# Redesigning an antibody Fv against a bacterial lysozyme inhibitor domain

The target was a C-type lysozyme inhibitor domain-containing protein from Salipiger sp. IMCC34102, possibly represented here by a single domain. Its site spanned strands and loops, mixing many acidic side chains with a few basic and nonpolar ones.

Target sequence: MRFSLIVAVTTAFGTAVSADPSFLLDLDARDVTVSTVDYACGEDERIAVEYVNFDTNMLALMPVDGVPRVFVNVLSGSGARYVSGPYEWWSKGDGATLTDLTKDEAAVECTAVDR

Starting antibody Fv: VH: EVQLQESGPSLVKPSQTLSLTCSVTGDSKKSARYSWIRKFPGNKLEYMGYIKKDGYTLYHPSLKSRISITRDTSKNQYYLQLNSVTTEDTATYYCASRLDMVWGAGTTVTVSS VL: DIVLTQSPATLSVTPGDSVSLSCRASQSVFHNLHWYQQKSHESPRLLIKYADERLSGIPSRFSGSGSGTDFTLSINSVETEDFGMYFCQQLYLFPYTFGGGTKLEIK

Here is the predicted structure of the unmutated complex.
């Protein structure tokens, strides 16, 4: 099965543009590492996170409120830190947190589960 | 024990607005979100949308232009409005909480002339 | 939208039989698959959450298995109170969706 990640760039200032991307990342043609971790988060919620690494790219794929998001790894002093828009996913060992950086709310605490 | 009960009209005419209330009791922990789900004749279930504790709502794309989910936290009540109903909106309507672990009894709404 | 296909549509069995109900997803939902029972004139009751976690108070004759796209609800030695509708639901990607149901009926 072919696995492809497509990045679309659009412009909005009075012109309609094609959603076709200028370049494609064809994961079937690369040395890709994929691992999936299921996390128990907050009150009775589960989040399945796919960690996709290839070349210098380190991604975390997960739904937030049912909406799929690509999180991109960024510099971190401890653990692994990923961002997607207003959201931060931080993981270390079996622990992780999901934070909405635009809100003054406590992070959602998550723990990896054995499945 | 968390209990949910739906209330509202059982008969609504086409083009009118369907308005339902979900009354919640026994929810001392306050659920993270409350959902509206409907069951059509023929046993098809549709997840209509939800409202989160912070007021965030997400609606089924097919209903997005006609649906509104709101709340009154002081009354612990959650509301469904569905505008411009047709006979295709005839269904049993449920509210649910705790990530759909607890459902109300349901209320049957018929849309007919 | 993620389509959940339940099979068979109807199971006719005698109390004491053991049965398996299938739910297949059009794409992976990982473990985010839940099983409900709905008897006539009642609201749905959650039996199994996250594919295989039986809720407190649910008889041990009910069990769930599977992950990804293929899921099974098993009922070991069906009891008369088990007859009714069974639905699977995915809570992975919005819009959240349900299967079409399997009717468990007395033979």

HC and LC denote the binder's heavy and light chains, each numbered sequentially rather than by an antibody scheme; residues without a prefix belong to the target. Every structure and binding outcome was computed, not measured. Each candidate was built from the best design so far and compared with it.

## 1. LC p.Asp52Ile + LC p.Leu93Val

LC Asp52 had no steady target contact, while LC Leu93, in CDR-L3, lay against Pro68. The candidate came out level in the prediction and was set aside. LC Ile52 also made no lasting contact, and the smaller LC Val93 still reached the proline, leaving the interface much as before.

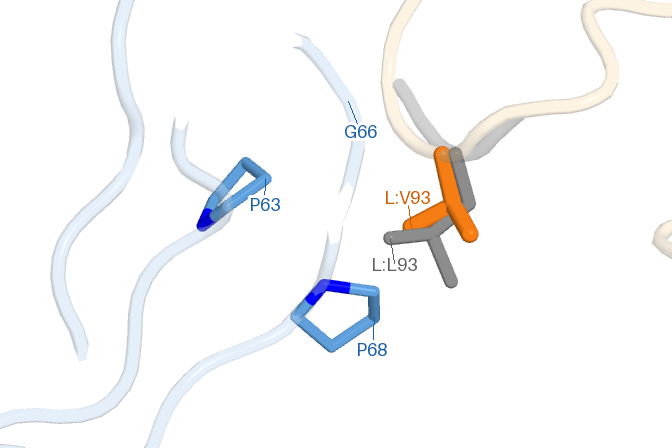
LC p.Leu93Val beside Pro63, Gly66 and Pro68, with the old side chain gray, the new one orange and target residues blue. Dashes in these pictures mark polar contacts in a single prediction; the description keeps to bonds found in a majority of the models.

## 2. LC p.His31Tyr + LC p.Leu93Ile

LC His31, in CDR-L1, only grazed Asp38, and LC Leu93 rested on Pro68. The calculation favored this pair, and both substitutions were carried forward. LC Tyr31 packed against Arg115 and LC Ile93 stayed on Pro68, although HC Leu99 lost touch with Asp44. Aromatic rings suit arginine's flat guanidinium group, a plausible source of the gain, but neither substitution was tested alone.

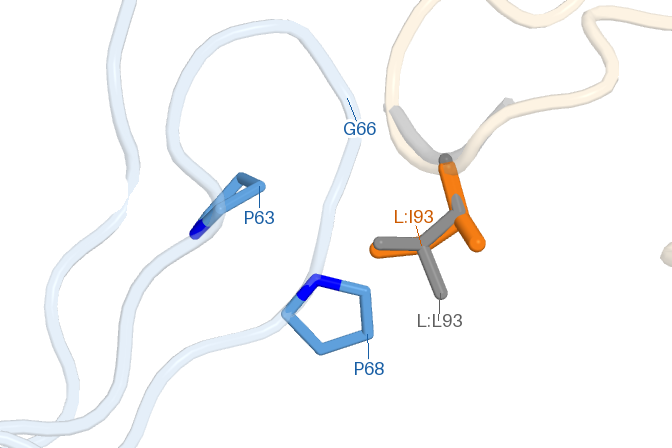
LC p.Leu93Ile with Pro63, Gly66 and Pro68.

## 3. HC p.Tyr56Gly

In the best design so far, HC Tyr56 of CDR-H2 leaned on Asp65. Removing its side chain left predicted binding about the same, and the substitution was not kept. Glycine made no steady contact, and LC Tyr50 slipped off Glu45, suggesting that neither packing interaction contributed much.

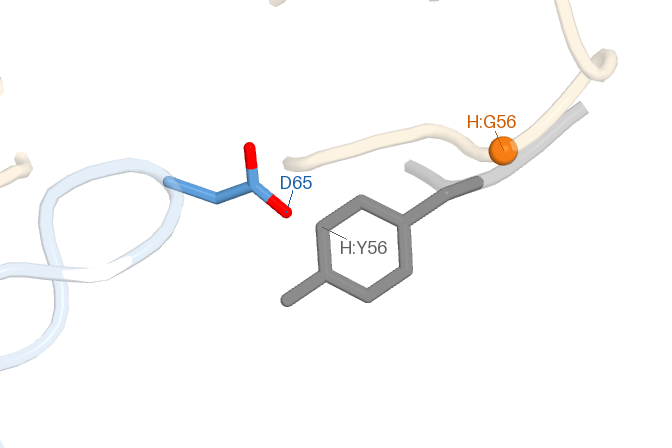
HC p.Tyr56Gly near Asp65.

## 4. LC p.Phe94Ile + LC p.Tyr96Thr

Both CDR-L3 rings covered Gly66, and LC Phe94 also formed a backbone-to-backbone hydrogen bond with it. The candidate was predicted to bind more weakly. LC Ile94 preserved that bond and touched Gly66 and Val67, but LC Thr96 had no steady partner. Glycine leaves its backbone exposed, so broad rings may have covered it better than branched side chains could.

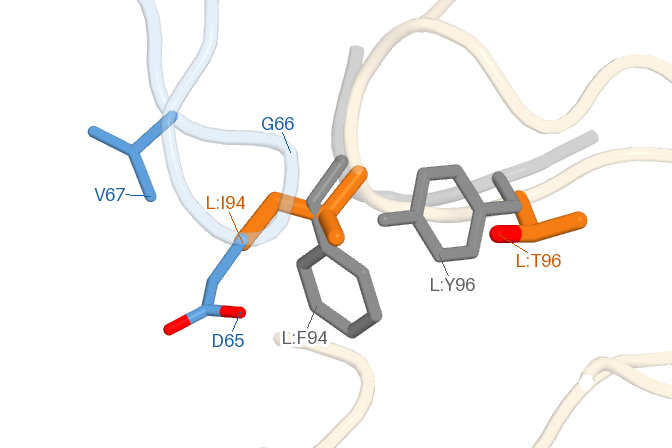
LC p.Phe94Ile + LC p.Tyr96Thr beside Asp65, Gly66 and Val67.

## 5. HC p.Tyr50Trp + HC p.Lys52Arg

HC Tyr50 hydrogen-bonded to the backbone of Asp65, while HC Lys52 packed against that residue and formed a salt bridge with it. This combination came out behind in the prediction. HC Trp50 offered packing without the hydrogen bond; HC Arg52 kept the bridge but approached the like-charged Lys103. Either change could have outweighed the contacts gained elsewhere, from HC Arg98 to Asp44 and LC Tyr50 to Arg115.

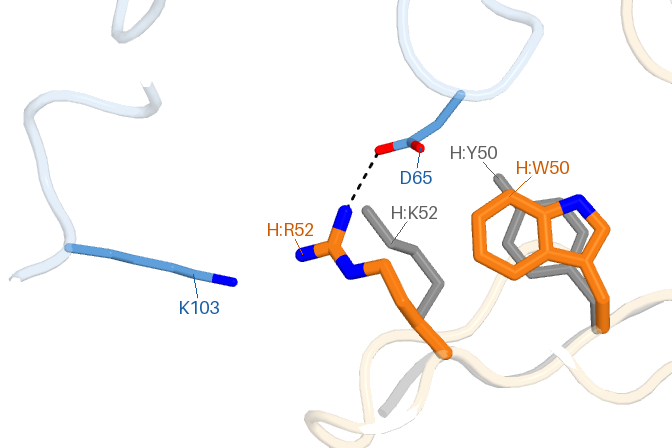
HC p.Tyr50Trp + HC p.Lys52Arg with Asp65 and Lys103.

## 6. HC p.Tyr56Asn + LC p.Tyr31Asp

These tyrosines rested on Asp65 and Arg115, respectively. Replacing them was predicted to diminish binding. HC Asn56 merely brushed Lys103, while LC Asp31 bridged to Arg46 but sat near the negative Asp38. Since HC Tyr56 had seemed dispensable, the likelier cost was trading the ring on Arg115 for an acid in mixed-charge surroundings.

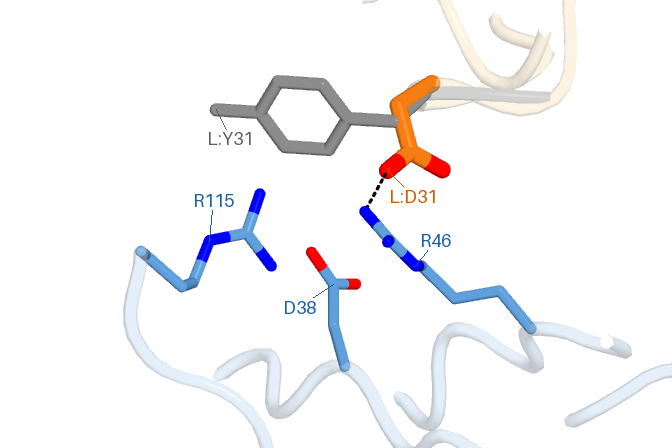
LC p.Tyr31Asp among Asp38, Arg46 and Arg115.

## 7. HC p.Leu99Phe + LC p.Ile93Leu

HC Leu99, in CDR-H3, touched Glu45, and LC Ile93 touched Pro68. The calculation showed no clear preference, so neither substitution was retained. HC Phe99 spread over Asp44 and Glu45, and LC Leu93 stayed on Pro68. Asp44 switched its salt bridge from LC Lys49 to HC Arg98, while LC Tyr50 left Glu45. Extra nonpolar bulk apparently offered little to this acidic patch.

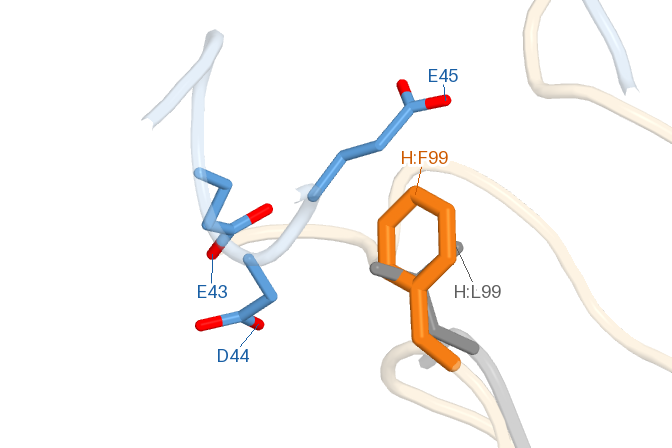
HC p.Leu99Phe beside Glu43, Asp44 and Glu45.

## 8. HC p.Tyr56His + LC p.Tyr31Ile

The starting contacts were again HC Tyr56 on Asp65 and LC Tyr31 on Arg115. The candidate was far inferior by the score. HC His56 found no steady partner, LC Ile31 lay against Arg46 instead of Arg115, and HC Lys52 came close to Lys103. Losing the aromatic contact with Arg115 probably mattered, though charge repulsion may have added to the cost.

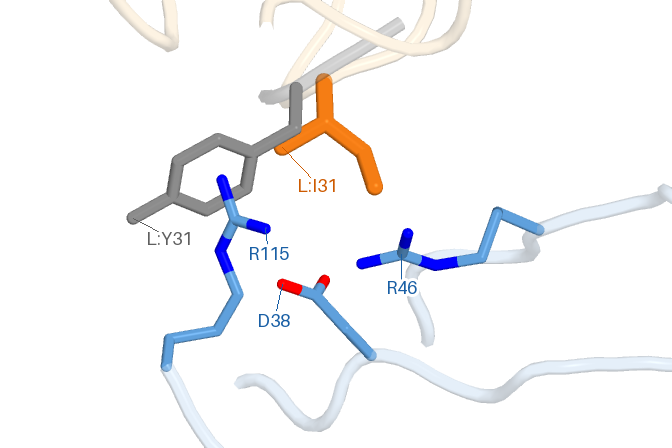
LC p.Tyr31Ile with Asp38, Arg46 and Arg115.

## 9. HC p.Tyr50Lys + LC p.Ile93Ser

HC Tyr50 bonded to the Asp65 backbone, and LC Ile93 covered Pro68. The prediction put this candidate far behind. HC Lys50 formed a salt bridge with Asp65, but LC Ser93 scarcely reached Gly66 or Pro68, and HC Leu99 left Glu45. The added charge pair apparently could not replace the backbone hydrogen bond and nonpolar packing.

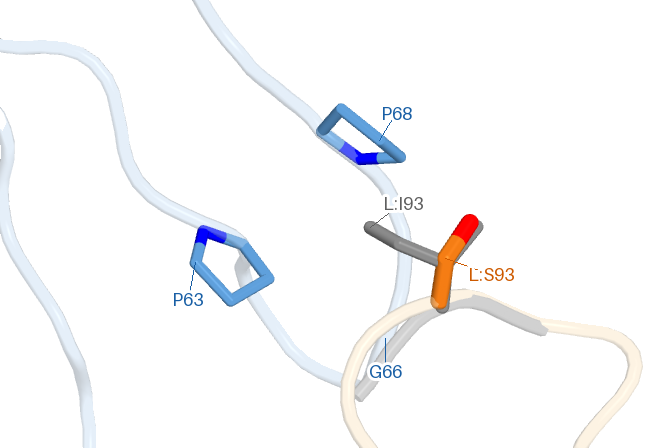
LC p.Ile93Ser near Pro63, Gly66 and Pro68.

## 10. LC p.Tyr92Asn

LC Tyr92, in CDR-L3, lay against Pro63. Predicted binding was essentially unchanged, and the tyrosine stayed. LC Asn92 only skimmed Pro63 and Gly66, but LC Asn32 gained a hydrogen bond to the Arg46 backbone. Either that bond compensated or the ring had contributed little.

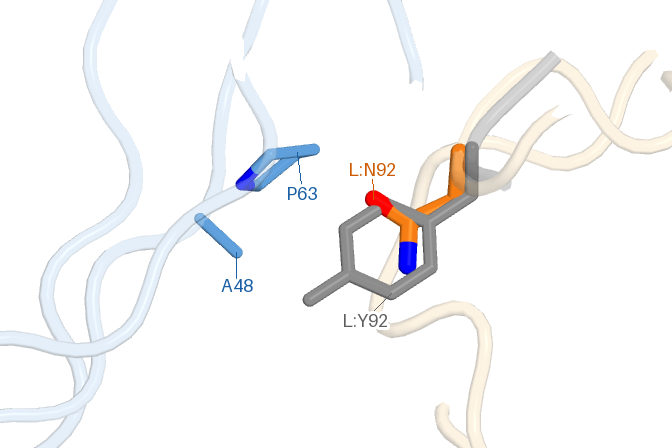
LC p.Tyr92Asn near Ala48 and Pro63.

## 11. LC p.Tyr92His + LC p.Ile93Leu

The original side chains covered Pro63 and Pro68, respectively. This candidate was comparable by the score and was not adopted. LC His92 and LC Leu93 maintained both proline contacts, consistent with some tolerance of shape here.

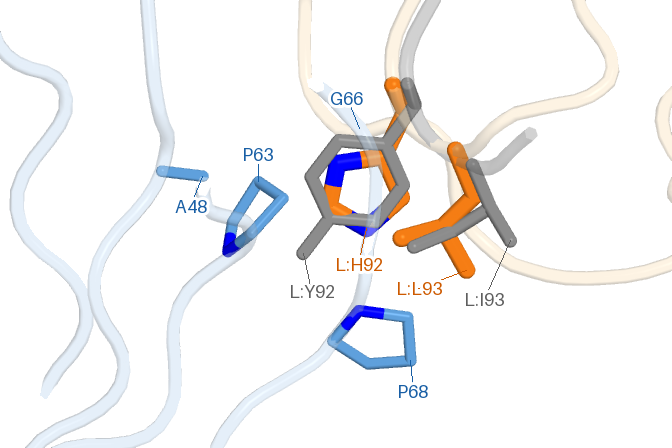
LC p.Tyr92His + LC p.Ile93Leu with Ala48, Pro63, Gly66 and Pro68.

## 12. LC p.Tyr50His

LC Tyr50, in CDR-L2, hydrogen-bonded to the backbones of Asp44 and Arg46 and packed against Glu45 and Arg46. The prediction hardly moved, and the best design so far stood. Histidine retained only the Asp44 bond and the Arg46 packing, so tyrosine's other contacts seemed expendable.

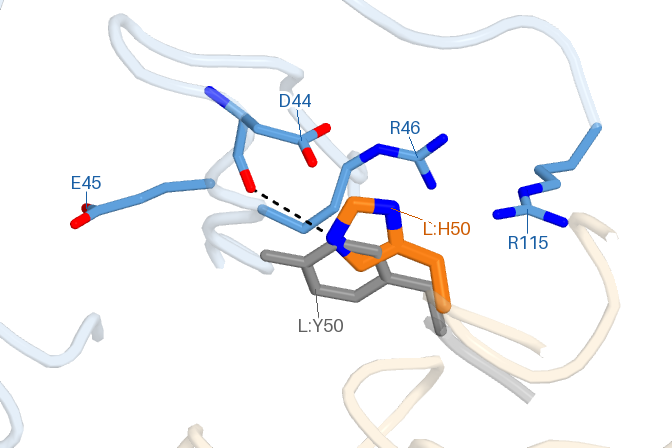
LC p.Tyr50His beside Asp44, Glu45, Arg46 and Arg115.

## 13. HC p.Leu99Arg + LC p.Phe30His

HC Leu99 touched Glu45, while LC Phe30, in CDR-L1, lay across Thr36, Ala48 and Glu50. The candidate was predicted to bind more tightly and became the best design so far. HC Arg99 formed a salt bridge with Glu43, and HC Arg98 settled against Glu45. LC His30 left Thr36 but still covered Ala48 and Glu50, adding a hydrogen bond to the latter. Each substitution gave a carboxylate a polar partner, a likely benefit, although their shares could not be separated.

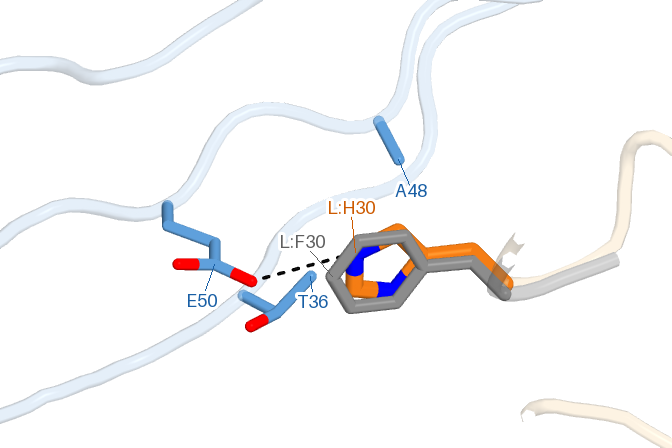
LC p.Phe30His with Thr36, Ala48 and Glu50.

## 14. HC p.Asp54Ile + LC p.Ile93Leu

HC Asp54, in CDR-H2, formed a salt bridge with Lys103, and LC Ile93 rested on Pro68. The calculation disfavored the pair. HC Ile54 only grazed Glu105, LC Leu93 kept the proline contact, and HC Arg98 lost a bridge to Glu45. Because LC Leu93 had appeared in neutral candidates, the lost salt bridges were the likelier cause.

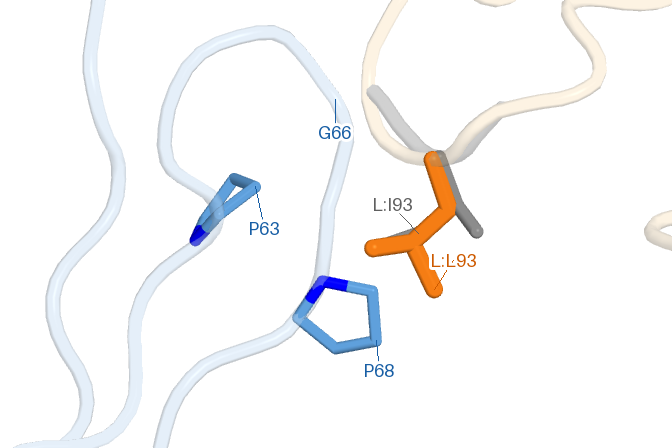
LC p.Ile93Leu beside Pro63, Gly66 and Pro68.

## 15. LC p.Tyr50Glu

LC Tyr50 still bonded to the Asp44 and Arg46 backbones and lay against Glu45 and Arg46. This single substitution was predicted to boost binding and was kept. LC Glu50 retained only the packing on Arg46. Elsewhere, HC Lys30 met Glu43, HC Tyr56 regained Asp65, and HC Arg98 shifted from Glu45 to Asp44. Negative charge near Arg46 or this rearrangement may have helped, but the glutamate's own contacts did not explain the gain.

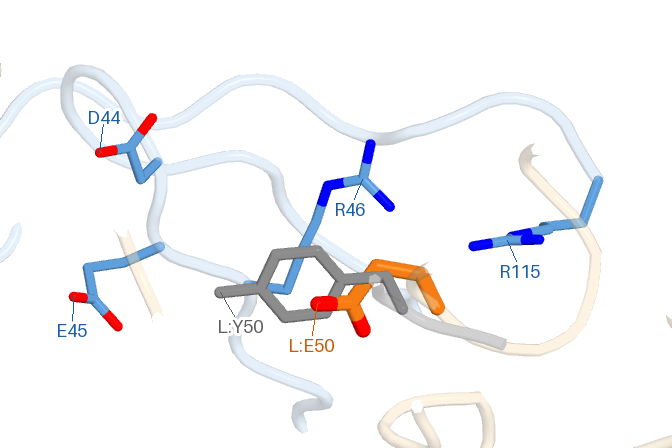
LC p.Tyr50Glu with Asp44, Glu45, Arg46 and Arg115.

## The final design

Candidate 15 was the best overall, carrying HC p.Leu99Arg + LC p.Phe30His + LC p.His31Tyr + LC p.Tyr50Glu + LC p.Leu93Ile. It came out far ahead of the start in the prediction, with a confidently modelled interface.

Final sequence: VH: EVQLQESGPSLVKPSQTLSLTCSVTGDSKKSARYSWIRKFPGNKLEYMGYIKKDGYTLYHPSLKSRISITRDTSKNQYYLQLNSVTTEDTATYYCASRRDMVWGAGTTVTVSS VL: DIVLTQSPATLSVTPGDSVSLSCRASQSVHYNLHWYQQKSHESPRLLIKEADERLSGIPSRFSGSGSGTDFTLSINSVETEDFGMYFCQQLYIFPYTFGGGTKLEIK

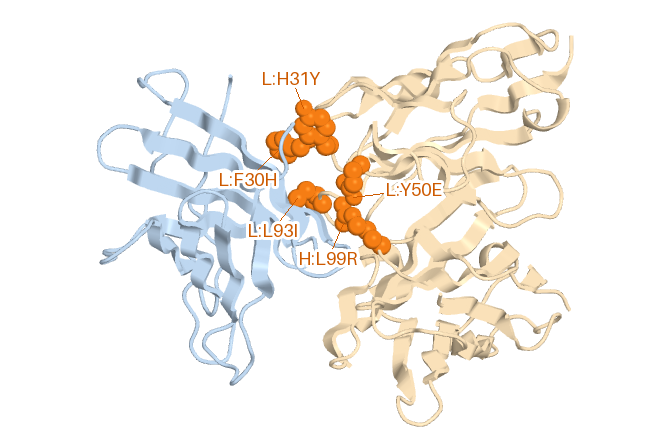
The final complex, with the target pale blue, the binder pale orange and side chains differing from the start as orange spheres.

## What the predictions favored

The predictions favored charges matched to each patch. In the final model, HC Arg33, HC Arg98 and HC Arg99 paired with the acidic Asp44 and Glu45. The acids LC Glu50, LC Asp52 and LC Glu53 faced the basic patch of Arg46 and Arg115, while HC Asp54 paired with Lys103.

Around Asp65, the preferred design kept a backbone hydrogen bond from HC Tyr50 and a salt bridge from HC Lys52. It placed aromatic rings at LC 94 and LC 96 over Gly66, an aliphatic side chain at LC 93 on Pro68, tyrosine at LC 31 against Arg115, and a hydrogen-bonding ring at LC 30 beside the target's Glu50. HC 56 and LC 92 appeared more tolerant.

Candidates were disfavored when they removed the rings at Gly66 or Arg115, replaced HC Tyr50 or HC Asp54, or put serine beside Pro68. These were all paired substitutions, so individual blame remained an inference. The predictions argued against giving up such contacts merely to add a salt bridge, especially near a like charge.